The starting design is a 93-residue helical minibinder set against a bacterial ABM domain-containing protein.

Target sequence: MFVRIVKLTFQPTKVDVFLDIFENSKHKIRNFNGCRLLELYRDKTNKNIFFTYSYWENEEDLETYRTSKLFKSVWAKTKILFADKPEAWSVDKLESSCNQKNY

Starting binder: GSPYEGMSDAELVAALKEALARYIEENGISEEDPLYEFAAFLAEEEDLDSDDIAVYGKVLLEVAADDGSPEIEAIARVAYEKAQRARERRRQQ

Modelled complex:
């Protein structure tokens, strides 16, 4: 299992359209074979910058998704809205910890 | 009013596909333009539900606003508003 991070930068006036695309597609993507998590993040300062954060069982499952009709359809709608080139990373989770508070 | 307001969802989607295809041809939109790829995917869509139609309509309203296509705007507005009412009814259940 690994993490896929995608940075998306939208034209400021088209952010609400992107949010609608994501709302319509998020469950379809999350239920794609090999996807285990899908989250959307927004930069706190530059409100036109977003990140998708997803877990995939293996690289083959991600590649199958990225060549699917689902991905290509979502991407075709999303590409029109970009202000800058998207960036993406496939990364391994090396460490994790959680905060525990004594009460 | 609008010649599109009496249309079914399927008729509105067909009208959008045709209007967008005409727009691309008449304006010589490049195959490298994101709009060309968008139009190709819309042309292949079948059995779109109200959620899908609302999203396509909203995207096309933004395209029409940028490039000034009254035909696309007229169809997309009816398609979006009709589909959005259907989405809202489902969310209230």
């Amino acid at each position: 299992m690994f993490v896929r991070i995608v940075k998306l930068t939208f034209q400021p006036t088209k952010v609400d359209v992107f949010l609608d695309i994501f709302e319509n597609s998020k469950h379809k993507i999350r239920n794609f074979n090999g996807c285990r998590l899908l989250e959307l993040y927004r930069d706190k300062t530059n409100k036109n910058i977003f990140f998708t954060y997803s877990y995939w069982e293996n690289e083959e499952d991600l590649e199958t998704y990225r060549t699917s009709k689902l991905f290509k359809s979502v991407w075709a709608k999303t590409k029109i809205l970009f202000a800058d080139k998207p960036e993406a990373w496939s990364v391994d989770k090396l460490e994790s910890s959680c905060n525990q508070k004594n009460y | 009013g609008s010649p599109y307001e009496g249309m079914s969802d399927a008729e509105l989607v067909a009208a959008l596909k045709e209007a967008l295809a005409r727009y691309i041809e008449e304006n010589g939109i490049s195959e490298e333009d994101p709009l060309y790829e968008f139009a190709a995917f819309l042309a292949e869509e079948e059995d779109l539900d109200s959620d899908d139609i609302a999203v396509y309509g909203k995207v096309l309203l933004e395209v029409a606003a940028d490039d000034g296509s009254p035909e696309i705007e007229a169809i997309a507005r009816v398609a979006y508003e009709k589909a959005q009412r259907a989405r809202e009814r489902r969310r209230q259940q």

Binder helix 2 lays P34, F38 and F41 along the target's helical stretch from K72 to I80. Binder helix 3 runs across the target from K14 to K28, with V55 against target I21 and salt bridges from binder D52, K58 and D66. All structures and binding outcomes here are computed, not measured. Each variant makes one change to the reference, the best design up to that point.

## D51N

What's the binding verdict on D51N?

Prediction: Unfavorable, with weaker binding. On binder helix 3, aspartate and asparagine alike only graze target N24, so the contacts don't explain the drop. The two are close in shape, which suggests that the negative charge matters.

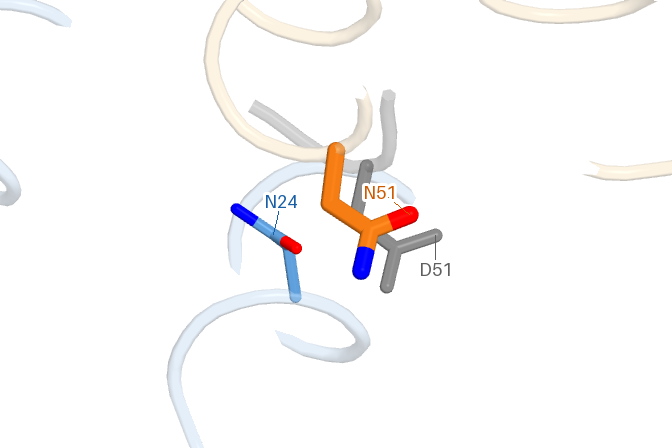
D51N beside target N24, with the old side chain gray, the new one orange and the target's residues blue. Each close-up shows one of several predicted models, with close polar atoms joined by dashes; some don't hold up in repeat predictions, and the text doesn't count them.

## K58H

Is the K58H variant a stronger binder than the reference, or a weaker one?

Prediction: A much stronger one. The helix 3 lysine forms salt bridges with target D16 and D20. Histidine gives these up, hydrogen-bonds to D20 and stays against target V17. Binder V59 also reaches V17, while binder E45 loses its hydrogen bond to target S73. A compact polar side chain may fit here better than a long charged one. K58H is carried forward.

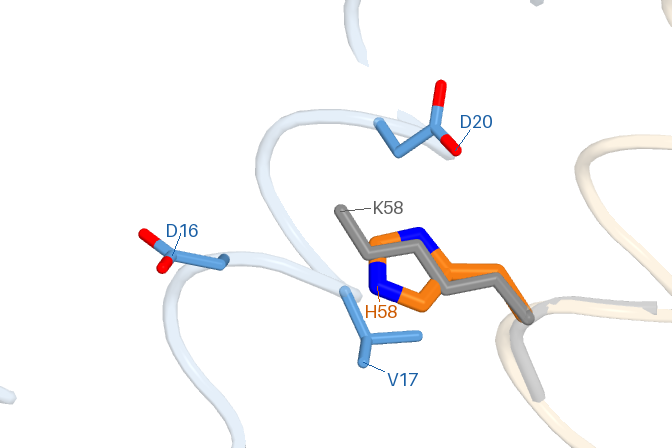
K58H with target D16, V17 and D20.

## F38A

Is the F38A version a better binder than the reference?

Prediction: No, it's a far poorer one. From helix 2, phenylalanine spreads over target A76, K77 and I80, whereas alanine reaches only A76. Binder H58 also stops resting against target D20. Lost nonpolar coverage is the likely cost, and F38 stays.

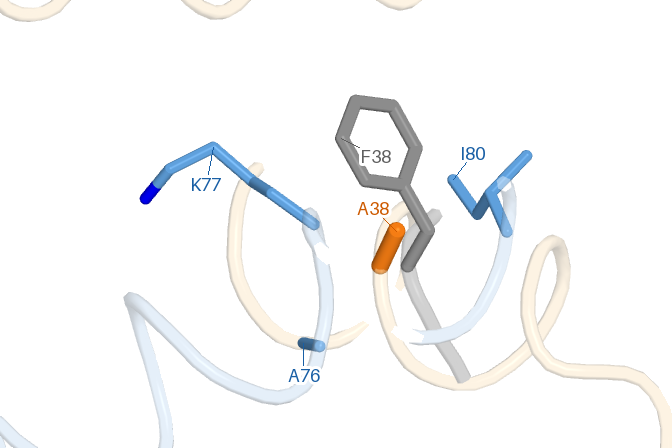
F38A with target A76, K77 and I80.

## A54R

How does binding fare with A54R?

Prediction: It strengthens. Alanine on helix 3 hardly reaches target D20, but arginine forms a salt bridge with it. Binder R87 switches from D20 to target E23, binder V55 leaves D20, and binder F41 and E45 pick up target K69. Pairing both target acids with arginines plausibly accounts for the gain. A54R joins K58H in the reference.

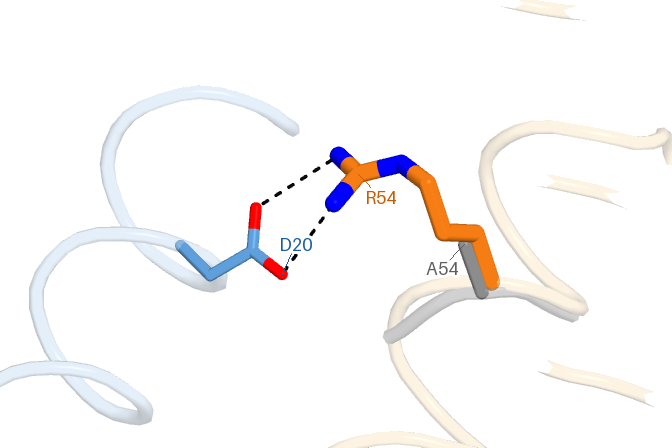
A54R with target D20.

## F38W

Which better describes the F38W variant, stronger or weaker than the reference?

Prediction: Much weaker. Tryptophan keeps the phenylalanine's contacts with target K77 and I80 and adds A76. However, binder V59 loses target I80, and binder E45 trades its salt bridge with target K69 for a hydrogen bond to S73. Since alanine also fares badly, the site seems sized for phenylalanine.

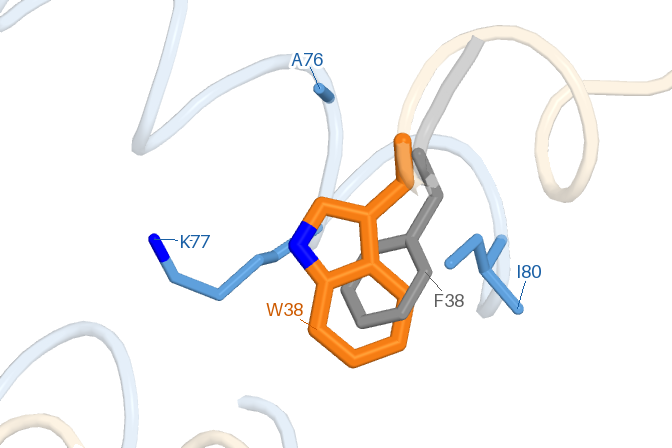
F38W with target A76, K77 and I80.

## V63W

Does V63W make a better binder than the reference?

Prediction: No, they're on par. Valine on helix 3 just brushes target I80, and tryptophan settles against it, while binder R91 loses a salt bridge with target E23. The gain and loss may cancel. The reference keeps V63.

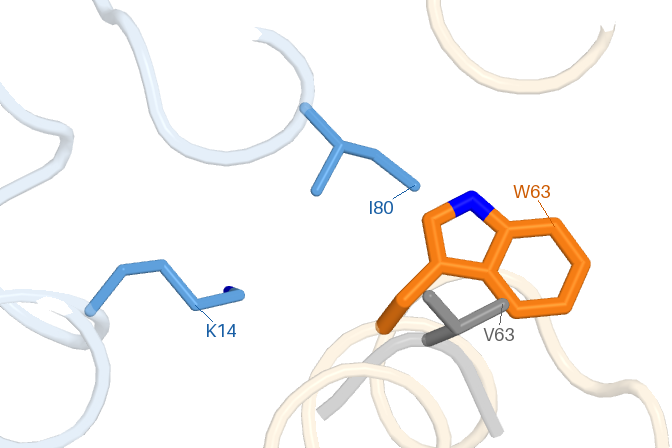
V63W with target K14 and I80.

## D51T

What's the verdict on D51T?

Prediction: Unfavorable, as binding weakens. Threonine, like aspartate, only skims target N24. Binder D52 loses its hydrogen bond to N24, and binder L35 replaces V59 against target I80. As with asparagine, removing the charge may be the underlying cost.

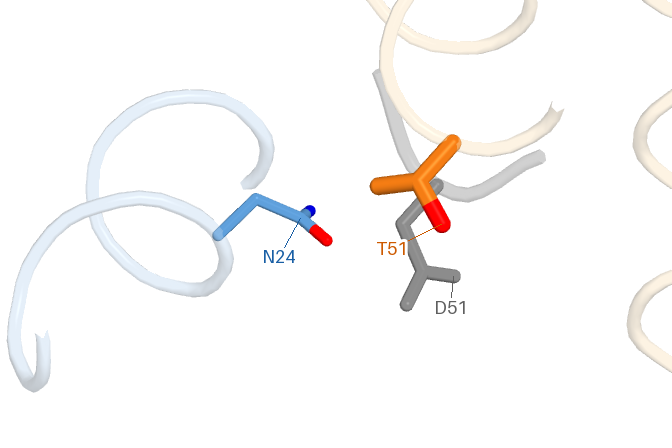
D51T with target N24.

## Y56D

Does the Y56D variant bind more strongly than the reference, or more weakly?

Prediction: Neither; it binds equivalently. The helix 3 tyrosine lies against target K77, and aspartate forms a salt bridge with that lysine instead. Binder E37 and F38 gain target A76, while binder V55 loses K77 and V59 loses target I80. Charge pairing appears to compensate for lost packing. Y56 stays.

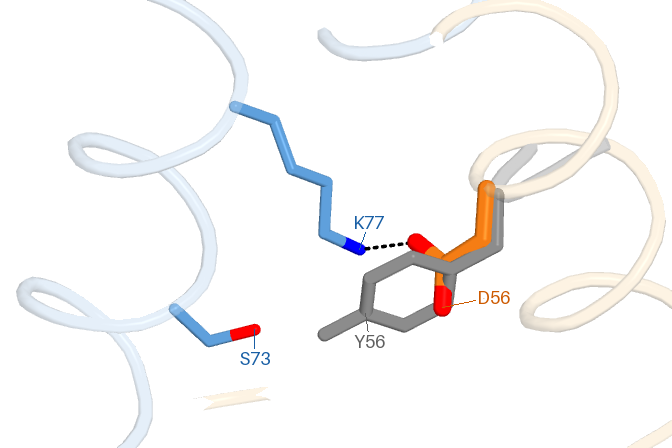
Y56D with target S73 and K77.

## R54H

Is the R54H version a better binder?

Prediction: No, it's a poorer one. Histidine, shorter and mostly neutral, scarcely meets target D20, so the arginine's salt bridge disappears. Binder R87 and R91 lose their bridges to target E23, and binder H58 shifts its packing from target D20 to D16. This supports a need for reach and positive charge at position 54.

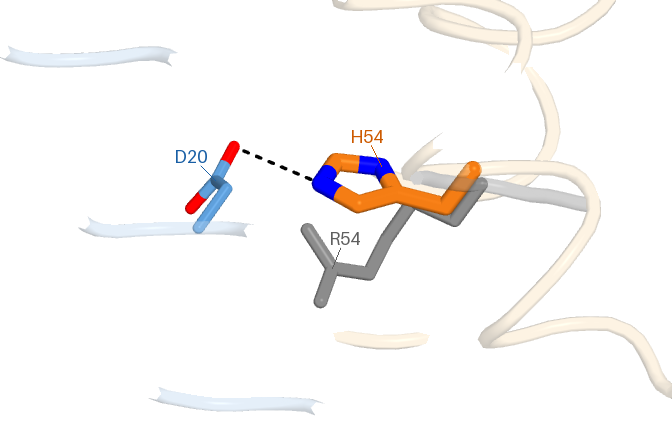
R54H with target D20.

## D51L

What does D51L do to binding?

Prediction: It weakens it greatly. The aspartate has only a glancing contact with target N24, and the leucine variant yields no reliable bound arrangement whose contacts could be compared. Asparagine, threonine and leucine all remove the charge, and a nonpolar replacement may suit this edge of the interface least.

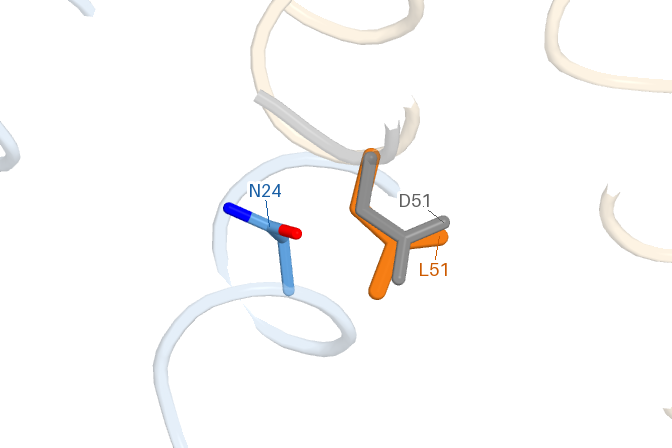
D51L with target N24.

## H58M

Is the H58M variant stronger or weaker than the reference?

Prediction: Far weaker. Methionine still lies against target V17 and D20 but cannot donate histidine's hydrogen bond to D20. Binder D52, V59 and R91 also lose their respective links to target N24, V17 and E23. Filling the space is apparently not enough at position 58.

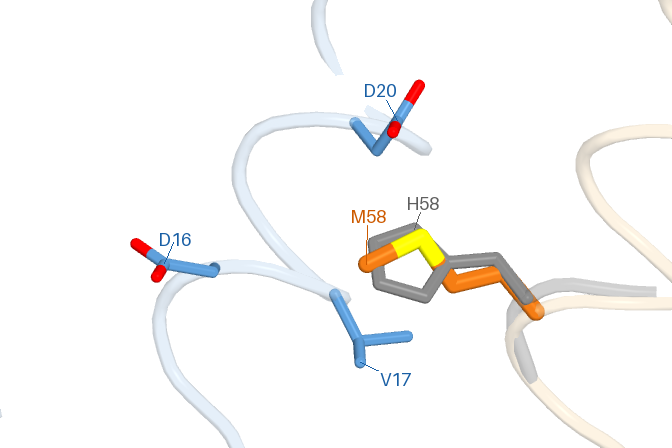
H58M with target D16, V17 and D20.

## K82Q

Does the K82Q version bind better than the reference?

Prediction: No, the two are level. Neither side chain at this helix 4 position keeps a lasting contact with the target, which probably explains the indifference. Elsewhere, binder L35 and V63 take over from V59 against target I80. The change is not kept.

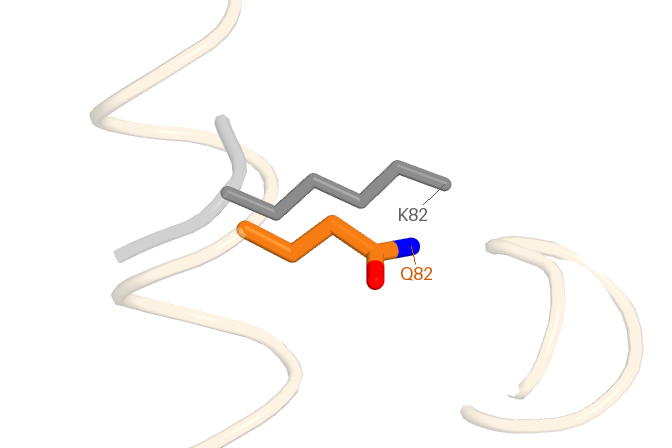
K82Q, with no target residue near enough to be drawn.

## E45H

What's the binding verdict on E45H?

Prediction: Unfavorable, with weaker binding. This glutamate in a binder loop forms a salt bridge with target K69, whereas histidine merely leans on it. Binder L35 and V63 replace F38 and V59 at target I80, and binder D52 loses its hydrogen bond to target N24. An acid likely suits this lysine-rich face better.

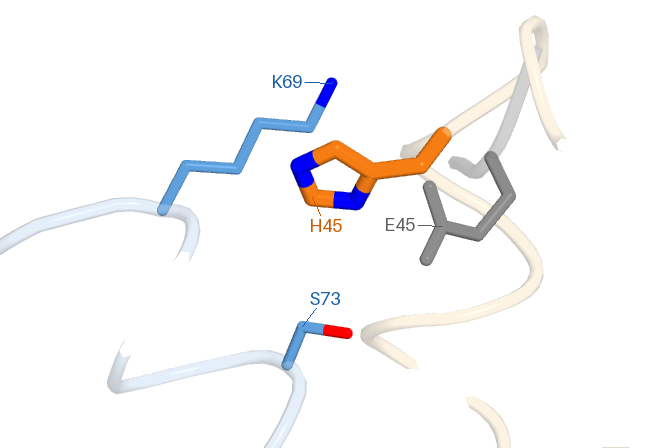
E45H with target K69 and S73.

## E62L

Which describes the E62L variant, a stronger binder or a weaker one?

Prediction: Neither; it matches the reference. Glutamate on helix 3 rests against target V17, and leucine covers both V17 and K14. Binder F41 and E45 let go of target K69, with E45 hydrogen-bonding to target S73 instead. Charge seems dispensable at position 62, though E62 stays.

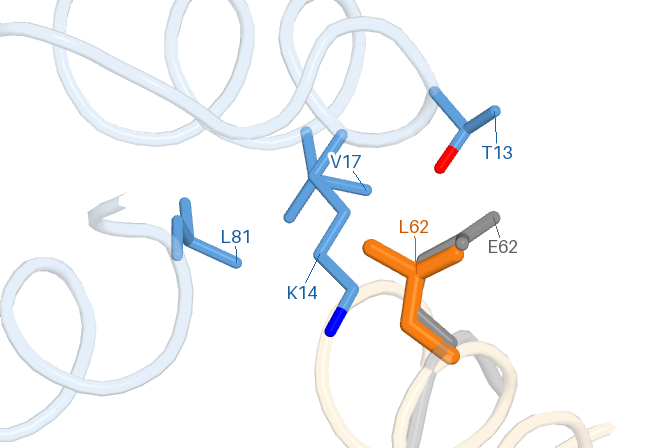
E62L with target T13, K14, V17 and L81.

## V59W

Is the V59W version a better binder than the reference?

Prediction: No, it's much poorer. Valine on helix 3 nestles among target V17, I21 and I80. Tryptophan loses I21 but contacts target K77 and hydrogen-bonds to its backbone. Binder F38, F41 and D66 lose their respective links to target I80, K69 and K14. The large ring probably crowds the middle of the interface.

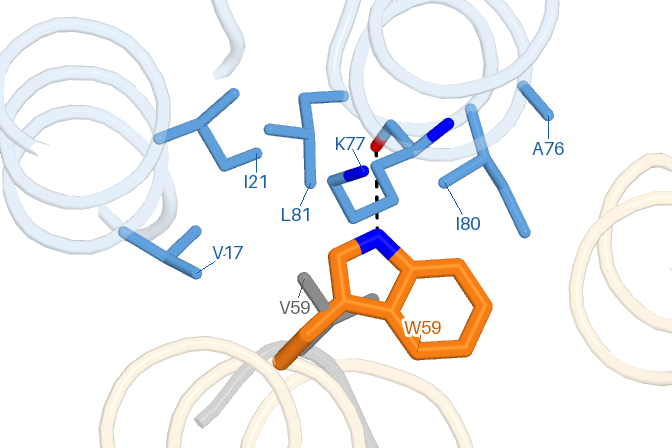
V59W with target V17, I21, A76, K77, I80 and L81.

## H58N

How does binding respond to H58N?

Prediction: There is no real change. Asparagine keeps the hydrogen bond to target D20 without histidine's packing against V17 and D20, and some contacts elsewhere lapse, including binder R87's bridge to target E23. Set beside methionine and lysine, this points to a compact hydrogen-bond donor as the useful feature. H58 remains.

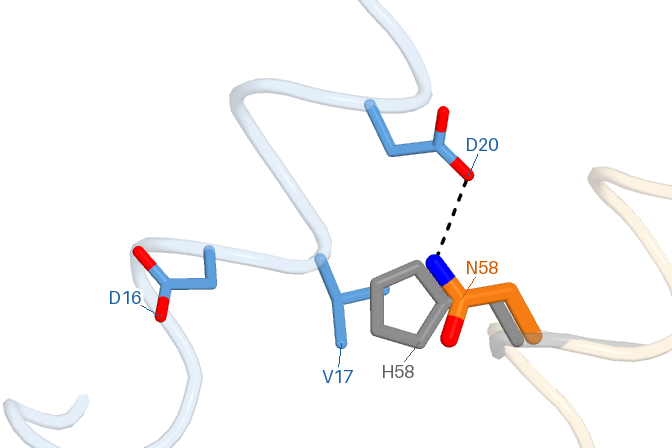
H58N with target D16, V17 and D20.

## Y56F

Does Y56F give a stronger binder or a weaker one?

Prediction: Neither; binding is equivalent. Both rings lie against target K77, so the hydroxyl appears unnecessary in this reference. Binder L35 and V63 replace F38 and V59 at target I80, and binder D52 loses its hydrogen bond to target N24, without evident cost. Y56 is retained.

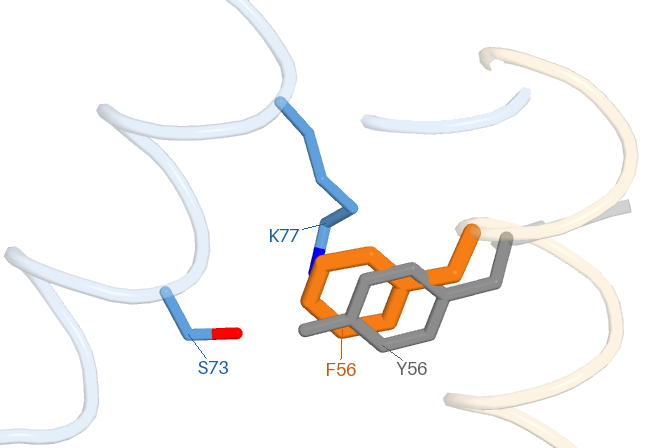
Y56F with target S73 and K77.

## F41V

Is the F41V version a better binder than the reference?

Prediction: Yes, it's the better binder. The helix 2 phenylalanine spans target K69, K72, S73 and A76, while valine touches only S73 and A76. Binder E45 leaves K69, and both E45 and binder Y56 now hydrogen-bond to S73. Binder L35 replaces F38 and V59 at target I80. The smaller side chain may let its neighbors settle around S73. F41V is carried forward.

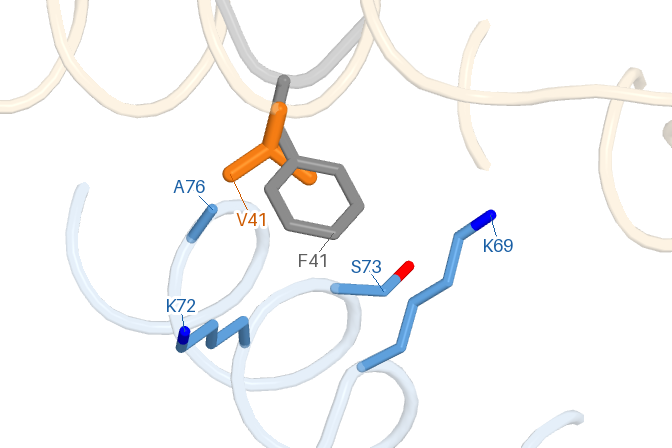
F41V with target K69, K72, S73 and A76.

## D66S

What's the verdict on D66S?

Prediction: Indifferent, with no real change in binding. Aspartate on helix 3 forms a salt bridge with K14 in a target loop, which serine hardly reaches. Such a peripheral pair may add little because water competes for both charges. D66 stays.

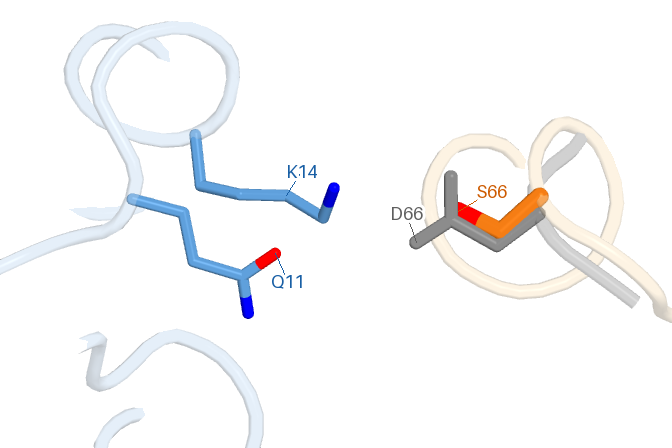
D66S with target Q11 and K14.

## The best design

Which design comes out on top?

The one combining F41V/A54R/K58H is predicted to bind far better than the start, and its interface is modelled with confidence.

Final binder: GSPYEGMSDAELVAALKEALARYIEENGISEEDPLYEFAAVLAEEEDLDSDDIRVYGHVLLEVAADDGSPEIEAIARVAYEKAQRARERRRQQ

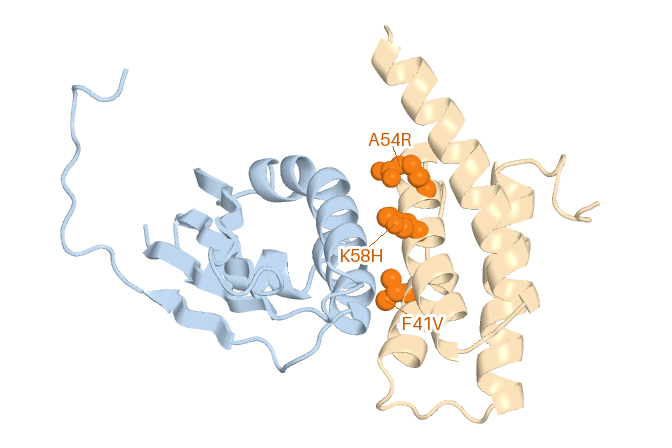
The whole final complex, with the target pale blue, the binder pale orange and the F41V/A54R/K58H side chains as orange spheres.

## What does this target want from a binder?

At the target's acidic patch, the predictions favor a compact hydrogen-bond donor at binder position 58, histidine or asparagine, and arginine at 54. Both engage target D20, while binder R87 pairs with target E23.

On the target surface formed by V17, I21, A76, K77 and I80, they favor fit over bulk: phenylalanine at binder position 38, and valine at 41 and 59. They also favor keeping the acids at binder positions 45 and 51, although direct contacts don't explain the latter. Binder positions 56, 62, 63, 66 and 82 tolerate the changes tried.

The binder choices predicted to be costly are tryptophan at 38 or 59, alanine at 38, lysine or methionine at 58, histidine at 45 or 54, and an uncharged residue at 51.